Client: The target is the HI0074 family nucleotidyltransferase substrate-binding subunit from Clostridia.

Target sequence: MSNFEHRIENFKKSVERLEEALAEYNTTKSTTVRDGAIHRFKLCTELAWKTTREYLAEQGFMELNSPKTVMREASSYKIIDDQDTWIQILNDRNLTFHVYDDKIADEIVKRVGTSHILALKQLLEYLTDK

Starting minibinder: STVKRLEQLNERVFAKMYNVEQLIERLEASGAPPEKVEEAQATLNALELELQHLALAIYKRKEANKAAGIPDDEDQ

A model of the two together, with the target as the first chain:
């Protein structure tokens, strides 16, 4: 399995695990499950932008030294549909260290379960078809 | 704007983190002494702490702007 194929498989698994946690949160409303979903979101986001970076590097792009730069370039090449959602995803990834604040955690998990999961799945679909 | 300045600082921290991550990869690939890898990891951890503080600062500023009816690109 190539390095890129391995990254895609890990990214796919992280999306599946995130979906499982979100489904469990929707039924339990447990703050432990919420925090677990947010942790899975953080990992999923890391895998997403790093896999996208590797894809762009294989296409010859250089100087991809931050998640925001990677996702801006991805938007320019129509790899992602909604750059603004991805900026919010990256901001929320950085906020995951503050989920001890229930307001912050509830806001993050709400966005994850609505807009962010859709953006992650769209990106996974694009990269899987390549 | 204050949000823009904080976001620019955030991007600079990410750029530094990328350089440290590349350094760690080179050190591990070359079989460098564990002390060298540990030093680079400590630098990376400090940069991650900066990101945690910046994320909260950006969040709080955006919340204050929202409460005041100020667009983020126009705050002082």
């Amino acid at each position: 399995m190539s390095n890129f194929e391995h990254r895609i498989e890990n990214f796919k698994k992280s999306v599946e695990r995130l979906e499982e946690a979100l489904a469990e949160y929707n039924t339990t409303k447990s703050t432990t499950v919420r925090d677990g979903a947010i942790h899975r979101f953080k990992l999923c986001t890391e895998l997403a932008w790093k896999t996208t970076r590797e894809y762009l590097a294989e296409q010859g792009f250089m100087e991809l030294n931050s998640p925001k730069t990677v996702m801006r370039e991805a938007s320019s090449y129509k790899i992602i549909d909604d750059q603004d959602t991805w900026i919010q995803i990256l901001n929320d990834r950085n906020l995951t260290f503050h989920v001890y604040d229930d307001k912050i955690a509830d806001e993050i998990v709400k966005r994850v379960g609505t807009s962010h999961i859709l953006a992650l799945k769209q990106l996974l679909e694009y990269l899987t078809d390549k | 704007s204050t949000v823009k300045r904080l976001e620019q600082l955030n991007e600079r921290v990410f750029a530094k983190m990328y350089n440290v991550e590349q350094l760690i990869e080179r050190l591990e690939a070359s079989g460098a002494p564990p002390e060298k890898v540990e030093e680079a990891q400590a630098t990376l951890n400090a940069l991650e702490l900066e990101l945690q503080h910046l994320a909260l600062a950006i969040y709080k500023r955006k919340e204050a702007n929202k409460a005041a009816g100020i667009p983020d690109d126009e705050d002082q």

Consultant: All structures and binding outcomes here are computed predictions, and none is an experimental measurement.

Client: The first mutant is E11A, in the binder's first helix. What happens?

Consultant: E11 hydrogen-bonds to target S66 and rests against target K68. With alanine there, the design is a far poorer predicted binder, and it has no reliable placement on the target. A methyl group cannot make that hydrogen bond or offer a negative charge near the lysine, so an anchor is probably lost.

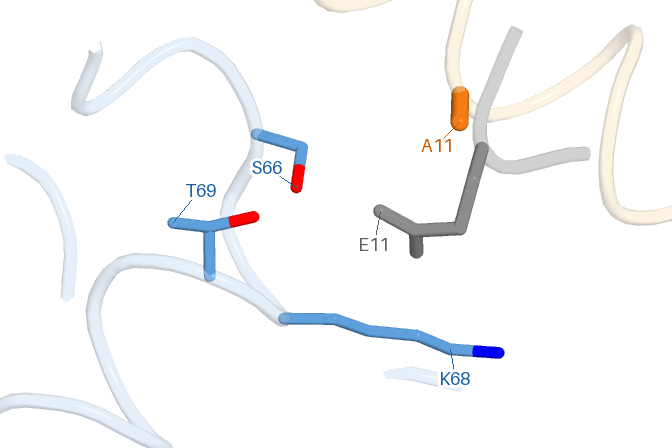
Binder substitution E11A, with the old side chain in gray, the new one in orange, and target S66, K68 and T69 in blue. In every panel, a dashed line is a polar contact in that particular model; only those that persist from model to model count as bonds in the text.

Client: What about E21D, further along that helix?

Consultant: E21 only grazes target K50. The mutant is a poorer predicted binder than the starting design. D21 keeps no lasting contact with the target. Aspartate has the same charge but is one carbon shorter, which suggests that this position needs glutamate's reach.

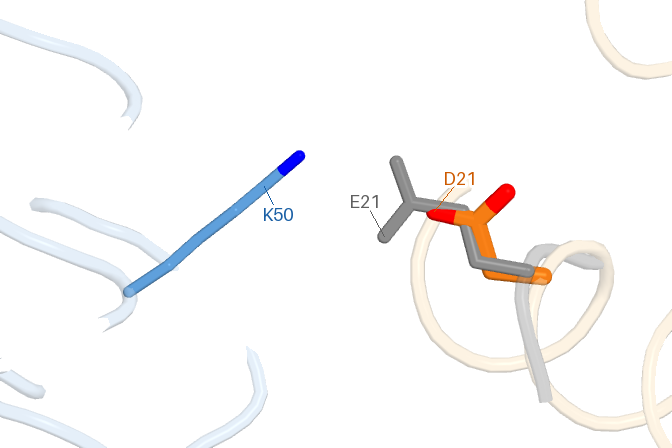
Binder substitution E21D beside target K50.

Client: And F14L?

Consultant: The ring of F14, also in the first helix, lies against target S66 and P67. Leucine makes a poorer predicted binder. L14 touches only P67, and although salt bridges appear from binder E11 to target K68 and from binder E21 to target K50, they apparently do not compensate. A flat ring may cover this patch better than a branched side chain.

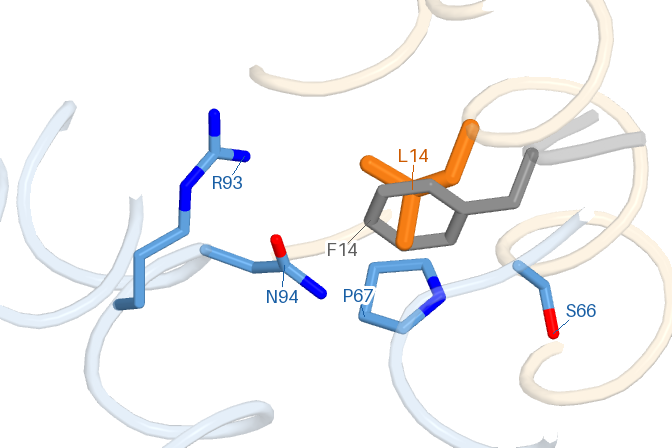
Binder substitution F14L with target S66, P67, R93 and N94.

Client: How does Y59R fare, in the second helix?

Consultant: Y59 sits on target L95 and I104 and hydrogen-bonds to target E107. This mutant is a much poorer predicted binder, with no dependable bound arrangement. Arginine could in principle pair with E107, but it probably cannot replace the ring on the two hydrophobic residues.

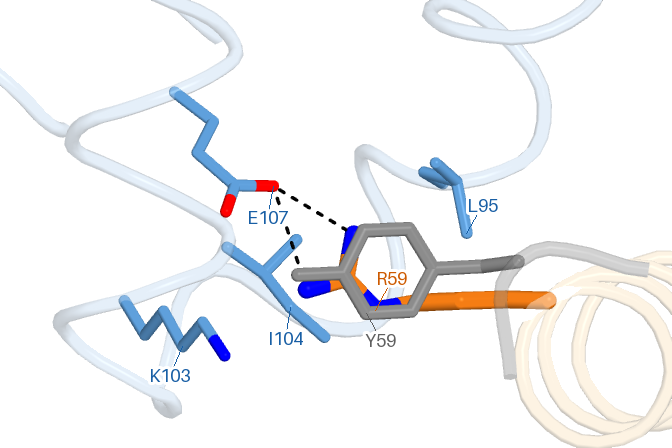
Binder substitution Y59R with target L95, K103, I104 and E107.

Client: Next is a pair, Y18T/L51D.

Consultant: Y18, in the first helix, leans on target R53 and N65, while L51, in the second, just brushes target R93. Together the substitutions give a poorer predicted binder. Its position on the target is uncertain, so no new contacts can be described. Removing the broad ring or putting a charge in place of leucine could each be costly, and the two effects cannot be separated.

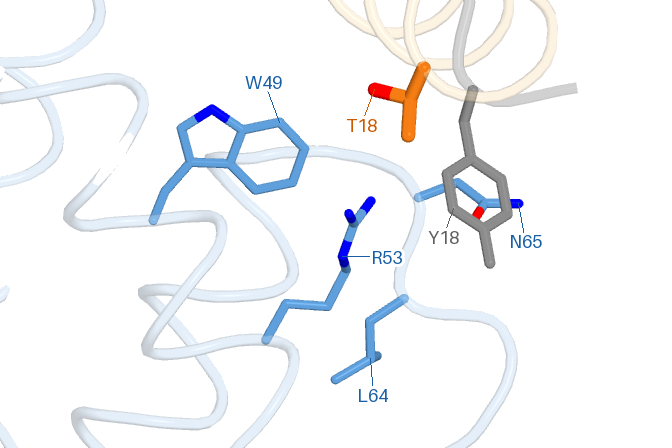
Binder substitution Y18T with target W49, R53, L64 and N65.

Client: What does E7D/F14H do?

Consultant: In the first helix, E7 makes only glancing contact with target K68, and F14 covers target S66 and P67. The mutant is a better predicted binder and becomes the best design so far, so both substitutions carry forward. D7 forms a salt bridge with K68, and H14 keeps both of phenylalanine's contacts, as leucine did not. The new charge pair is a plausible cause, but a smaller, more polar ring may also suit the surface around a serine. Neither substitution can take the credit alone.

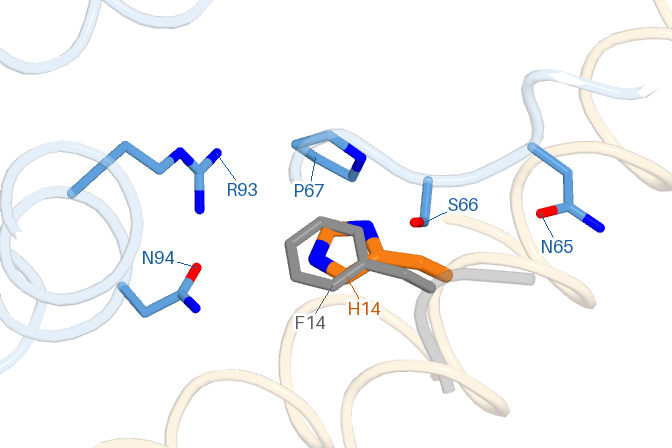
Binder substitution F14H with target N65, S66, P67, R93 and N94.

Client: On that design, what about E11K?

Consultant: E11 still has its hydrogen bond to target S66 and its contact with target K68. Reversing the charge yields a far poorer predicted binder that finds no convincing place on the target. Lysine's side chain cannot accept a hydrogen bond, and K68 would probably repel it.

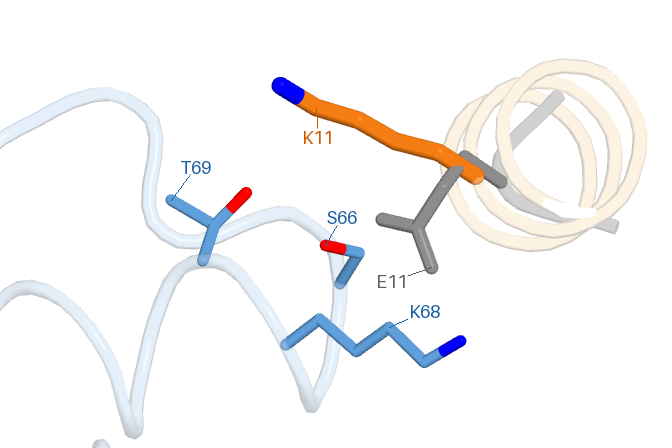
Binder substitution E11K near target S66, K68 and T69.

Client: And L56F?

Consultant: L56, in the second helix, rests on target H98. The mutant is a poorer predicted binder than the best design so far. F56 keeps H98 and also reaches target I104, so the contacts do not explain the decline. Touching more of the target need not mean fitting it better.

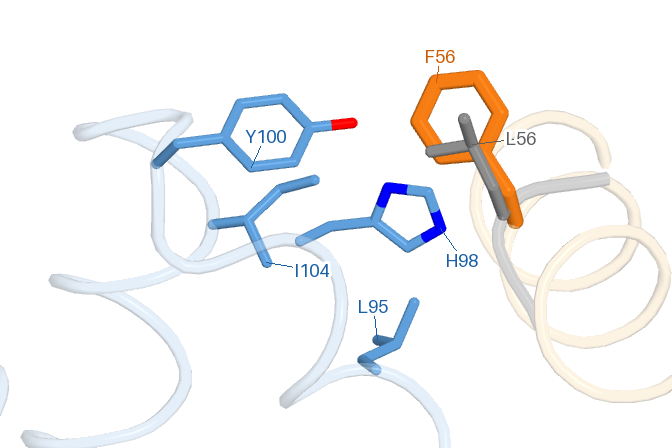
Binder substitution L56F with target L95, H98, Y100 and I104.

Client: What happens next door, with A55L?

Consultant: The methyl group of A55 lies against target N94 and L95. Leucine here makes a much poorer predicted binder, and no trustworthy complex emerges. The helix probably passes so close to the target that a bulky side chain forces the surfaces apart.

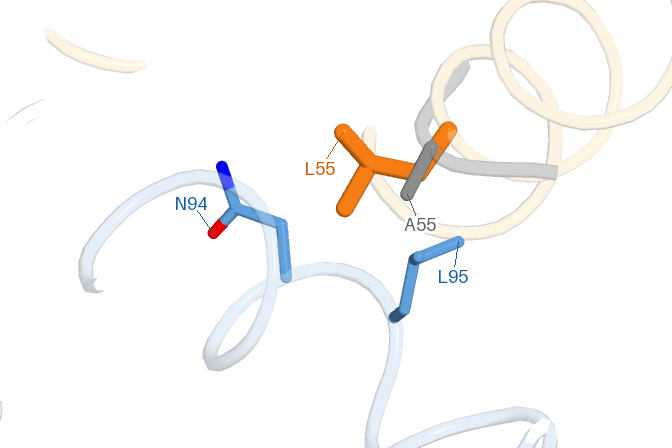
Binder substitution A55L facing target N94 and L95.

Client: How about Q52I, one turn earlier?

Consultant: Q52 lies against target F97, and its backbone hydrogen-bonds to target H98. The mutant is about as good a predicted binder as the best design so far, and glutamine stays. I52 preserves both interactions. A backbone bond needs no particular side chain, and isoleucine seems to offer F97 a comparable surface.

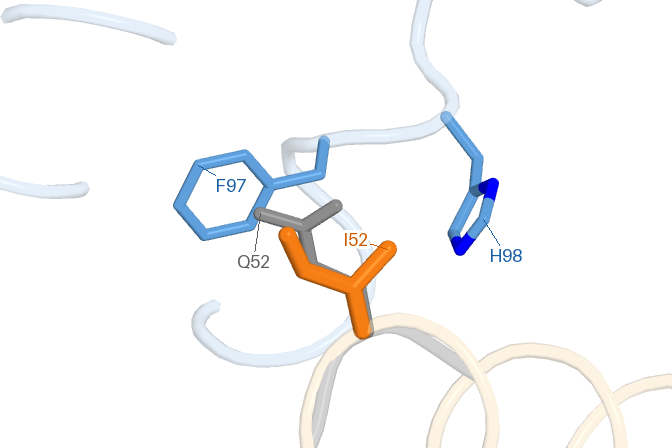
Binder substitution Q52I beside target F97 and H98.

Client: What does Y59I give?

Consultant: In the best design so far, Y59 touches target L95, I104 and E107 and hydrogen-bonds to the last of these. The result is a far poorer predicted binder, without a well-defined position on the target. Hydrophobicity alone seems insufficient. Isoleucine is shorter than tyrosine and branches next to the backbone, which may be the wrong shape for this patch.

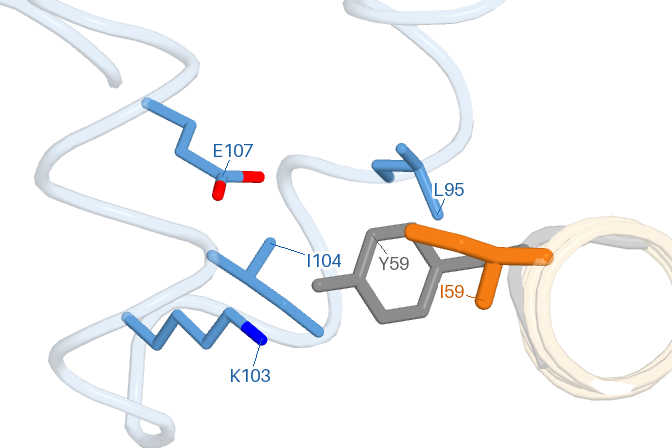
Binder substitution Y59I with target L95, K103, I104 and E107.

Client: And its isomer, in Y59L?

Consultant: This replaces the same tyrosine, with its contacts to target L95, I104 and E107. It is a poorer predicted binder, though the drop is smaller than with isoleucine. L59 holds on to L95 and I104 but loses E107. Elsewhere, binder Y18 meets target R53, binder E21 pairs with target K50, and binder E63 no longer sits near the like charge of E107. These adjustments may soften the loss.

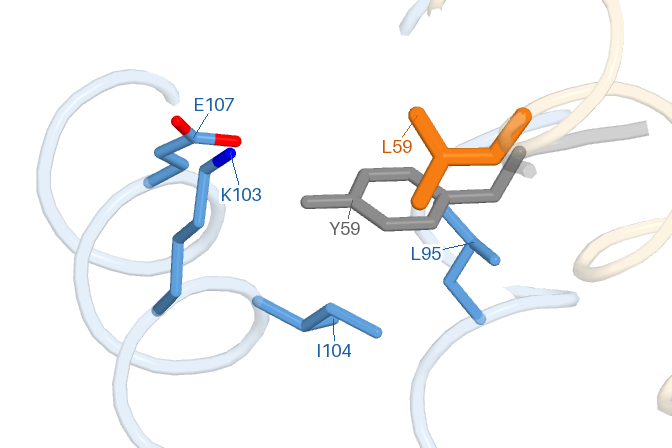
Binder substitution Y59L with target L95, K103, I104 and E107.

Client: What about Y59F?

Consultant: That removes only the hydroxyl through which Y59 bonds to target E107. The mutant is a far poorer predicted binder. F59 still touches target L95, I104 and E107, which points to the hydrogen bond as important. Leucine lacks that bond too and loses less, perhaps thanks to the adjustments elsewhere, which phenylalanine does not bring. Tyrosine stays.

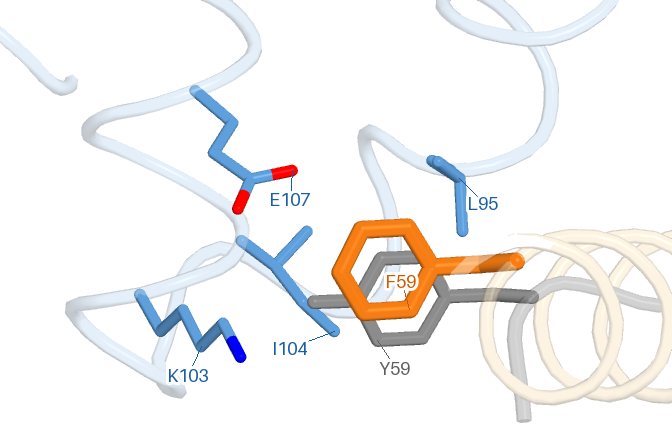
Binder substitution Y59F with target L95, K103, I104 and E107.

Client: Back in the first helix, how does E11D fare?

Consultant: E11 bonds to target S66 and lies along target K68. Shortening it gives a poorer predicted binder. D11 gives up both contacts and forms a salt bridge with target R72 instead. The penalty is milder than for alanine or lysine, so the negative charge probably helps, while the bond to S66 seems to need glutamate's length.

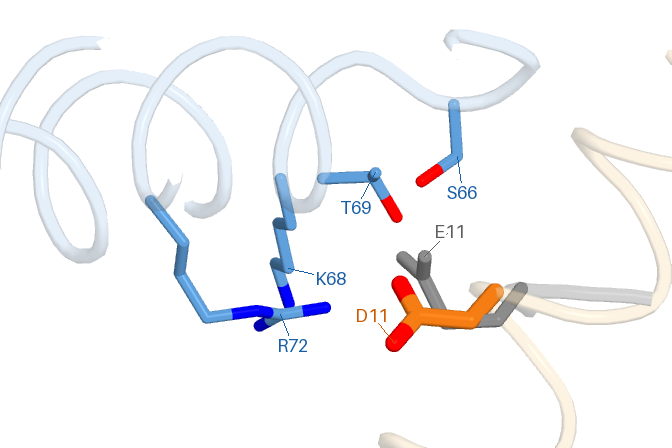
Binder substitution E11D with target S66, K68, T69 and R72.

Client: And A55G?

Consultant: A55 is in close contact with target N94 and L95. With glycine, the design is a better predicted binder and becomes the best design so far. G55 only skims those two residues, while binder N10 gains a hydrogen bond to N94. Glycine usually costs a helix some stability, but removing the methyl may let the surfaces settle together. That fits the order here: glycine ahead of alanine, with leucine far behind.

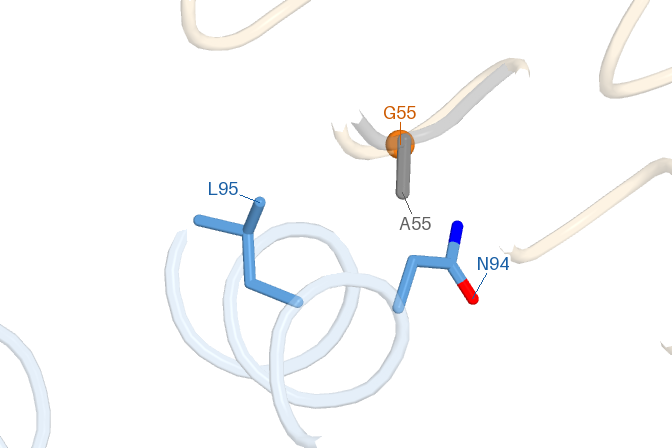
Binder substitution A55G facing target N94 and L95.

Client: What does L54I do to that design?

Consultant: L54, in the second helix, has no regular contact with the target. The mutant is an essentially unchanged predicted binder, and leucine is kept. I54 does not engage the target either, so a neutral result is reasonable for such similar side chains.

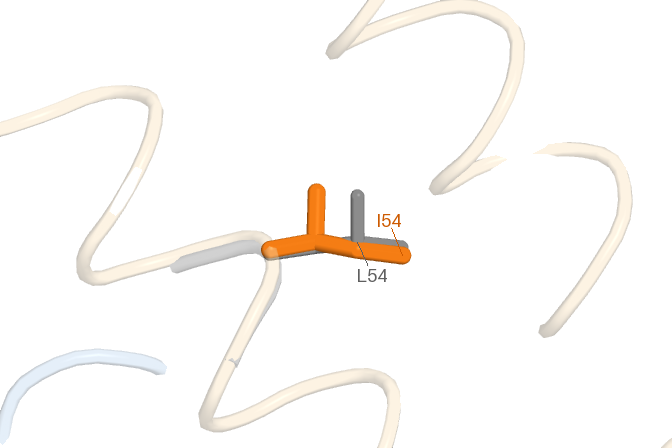
Binder substitution L54I, with no target residue near enough to be drawn.

Client: Next is E39A/G55A.

Consultant: Both lie in the second helix, where E39 has no lasting partner on the target and G55 lightly touches target N94 and L95. The pair makes a poorer predicted binder, and neither substitution is kept. A39 also lacks a partner. A55 presses on N94 and L95 again, and the bond from binder N10 to N94 disappears. Since A55G helps on its own, its reversal is the likely cause, though E39A may contribute.

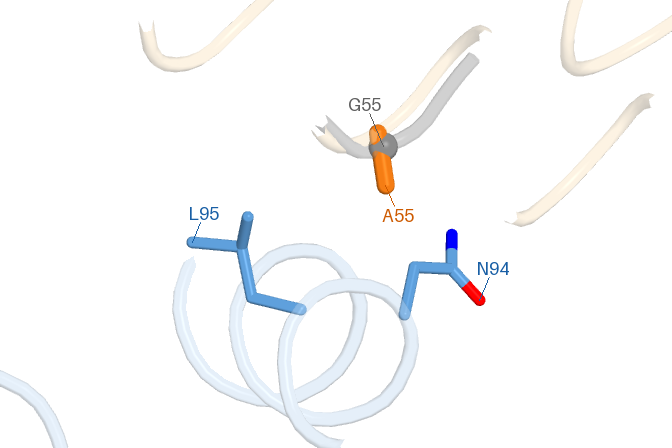
Binder substitution G55A facing target N94 and L95.

Client: How about E48D?

Consultant: E48, in the second helix, forms a salt bridge with target R93. This mutant is a better predicted binder, and the substitution is kept. D48 pairs with both K42 and R93 of the target. Binder E21 also gains a salt bridge to target K50, binder L49 meets target F97, and binder Q52 bonds to the backbone of R93, although binder E11 slips off target K68. The shorter acid probably fits between the two positive residues and lets its neighbors seat more closely.

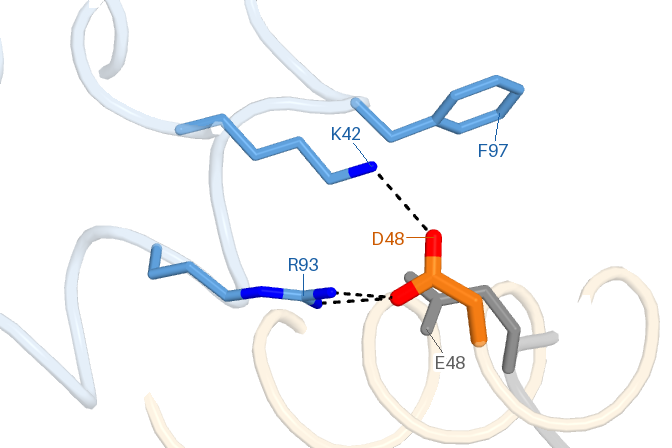
Binder substitution E48D with target K42, R93 and F97.

Client: Which design is best overall?

Consultant: The one carrying E7D/F14H/E48D/A55G. It is a far better predicted binder than the starting design, and its interface is modelled with confidence.

Final sequence: STVKRLDQLNERVHAKMYNVEQLIERLEASGAPPEKVEEAQATLNALDLELQHLGLAIYKRKEANKAAGIPDDEDQ

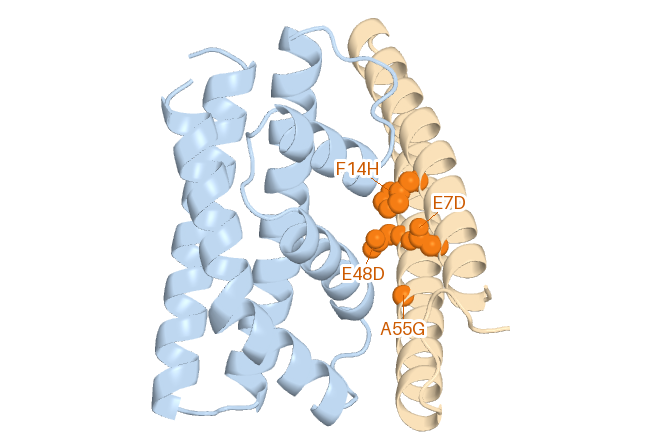
The whole final complex, with the target in pale blue, the binder in pale orange, and side chains that differ from the start as orange spheres.

Client: So what does this target want from a binder?

Consultant: The predictions favor acidic side chains facing its positive residues: binder D7 at target K68, E21 at target K50 and R53, D48 at target K42 and R93, and E63 at target K103, though E63 also lies near the target's negative E107. Length has to match each site. Aspartate is preferred at binder position 48, but glutamate at 21 and at 11, where it bonds to target S66.

They also favor rings in particular places. Binder position 59 wants tyrosine, which covers target L95 and I104 while bonding to E107. At position 14, histidine or phenylalanine spans target S66 and P67, with histidine's benefit seen only alongside D7. Binder Y18 rests on target N65, though its own contribution is not isolated.

Along the target stretch from R93 to H98, the predictions favor a close fit: glycine at binder position 55, leucine over phenylalanine at 56, and binder L49 and Q52 against target F97. In the final design Q52 also hydrogen-bonds to target R93, T96 and F97, so its earlier tolerance of isoleucine may no longer hold. For predicted binding, the things most worth avoiding are bulk at 55, removing or reversing the charge at 11, and replacing the tyrosine at 59, even with phenylalanine.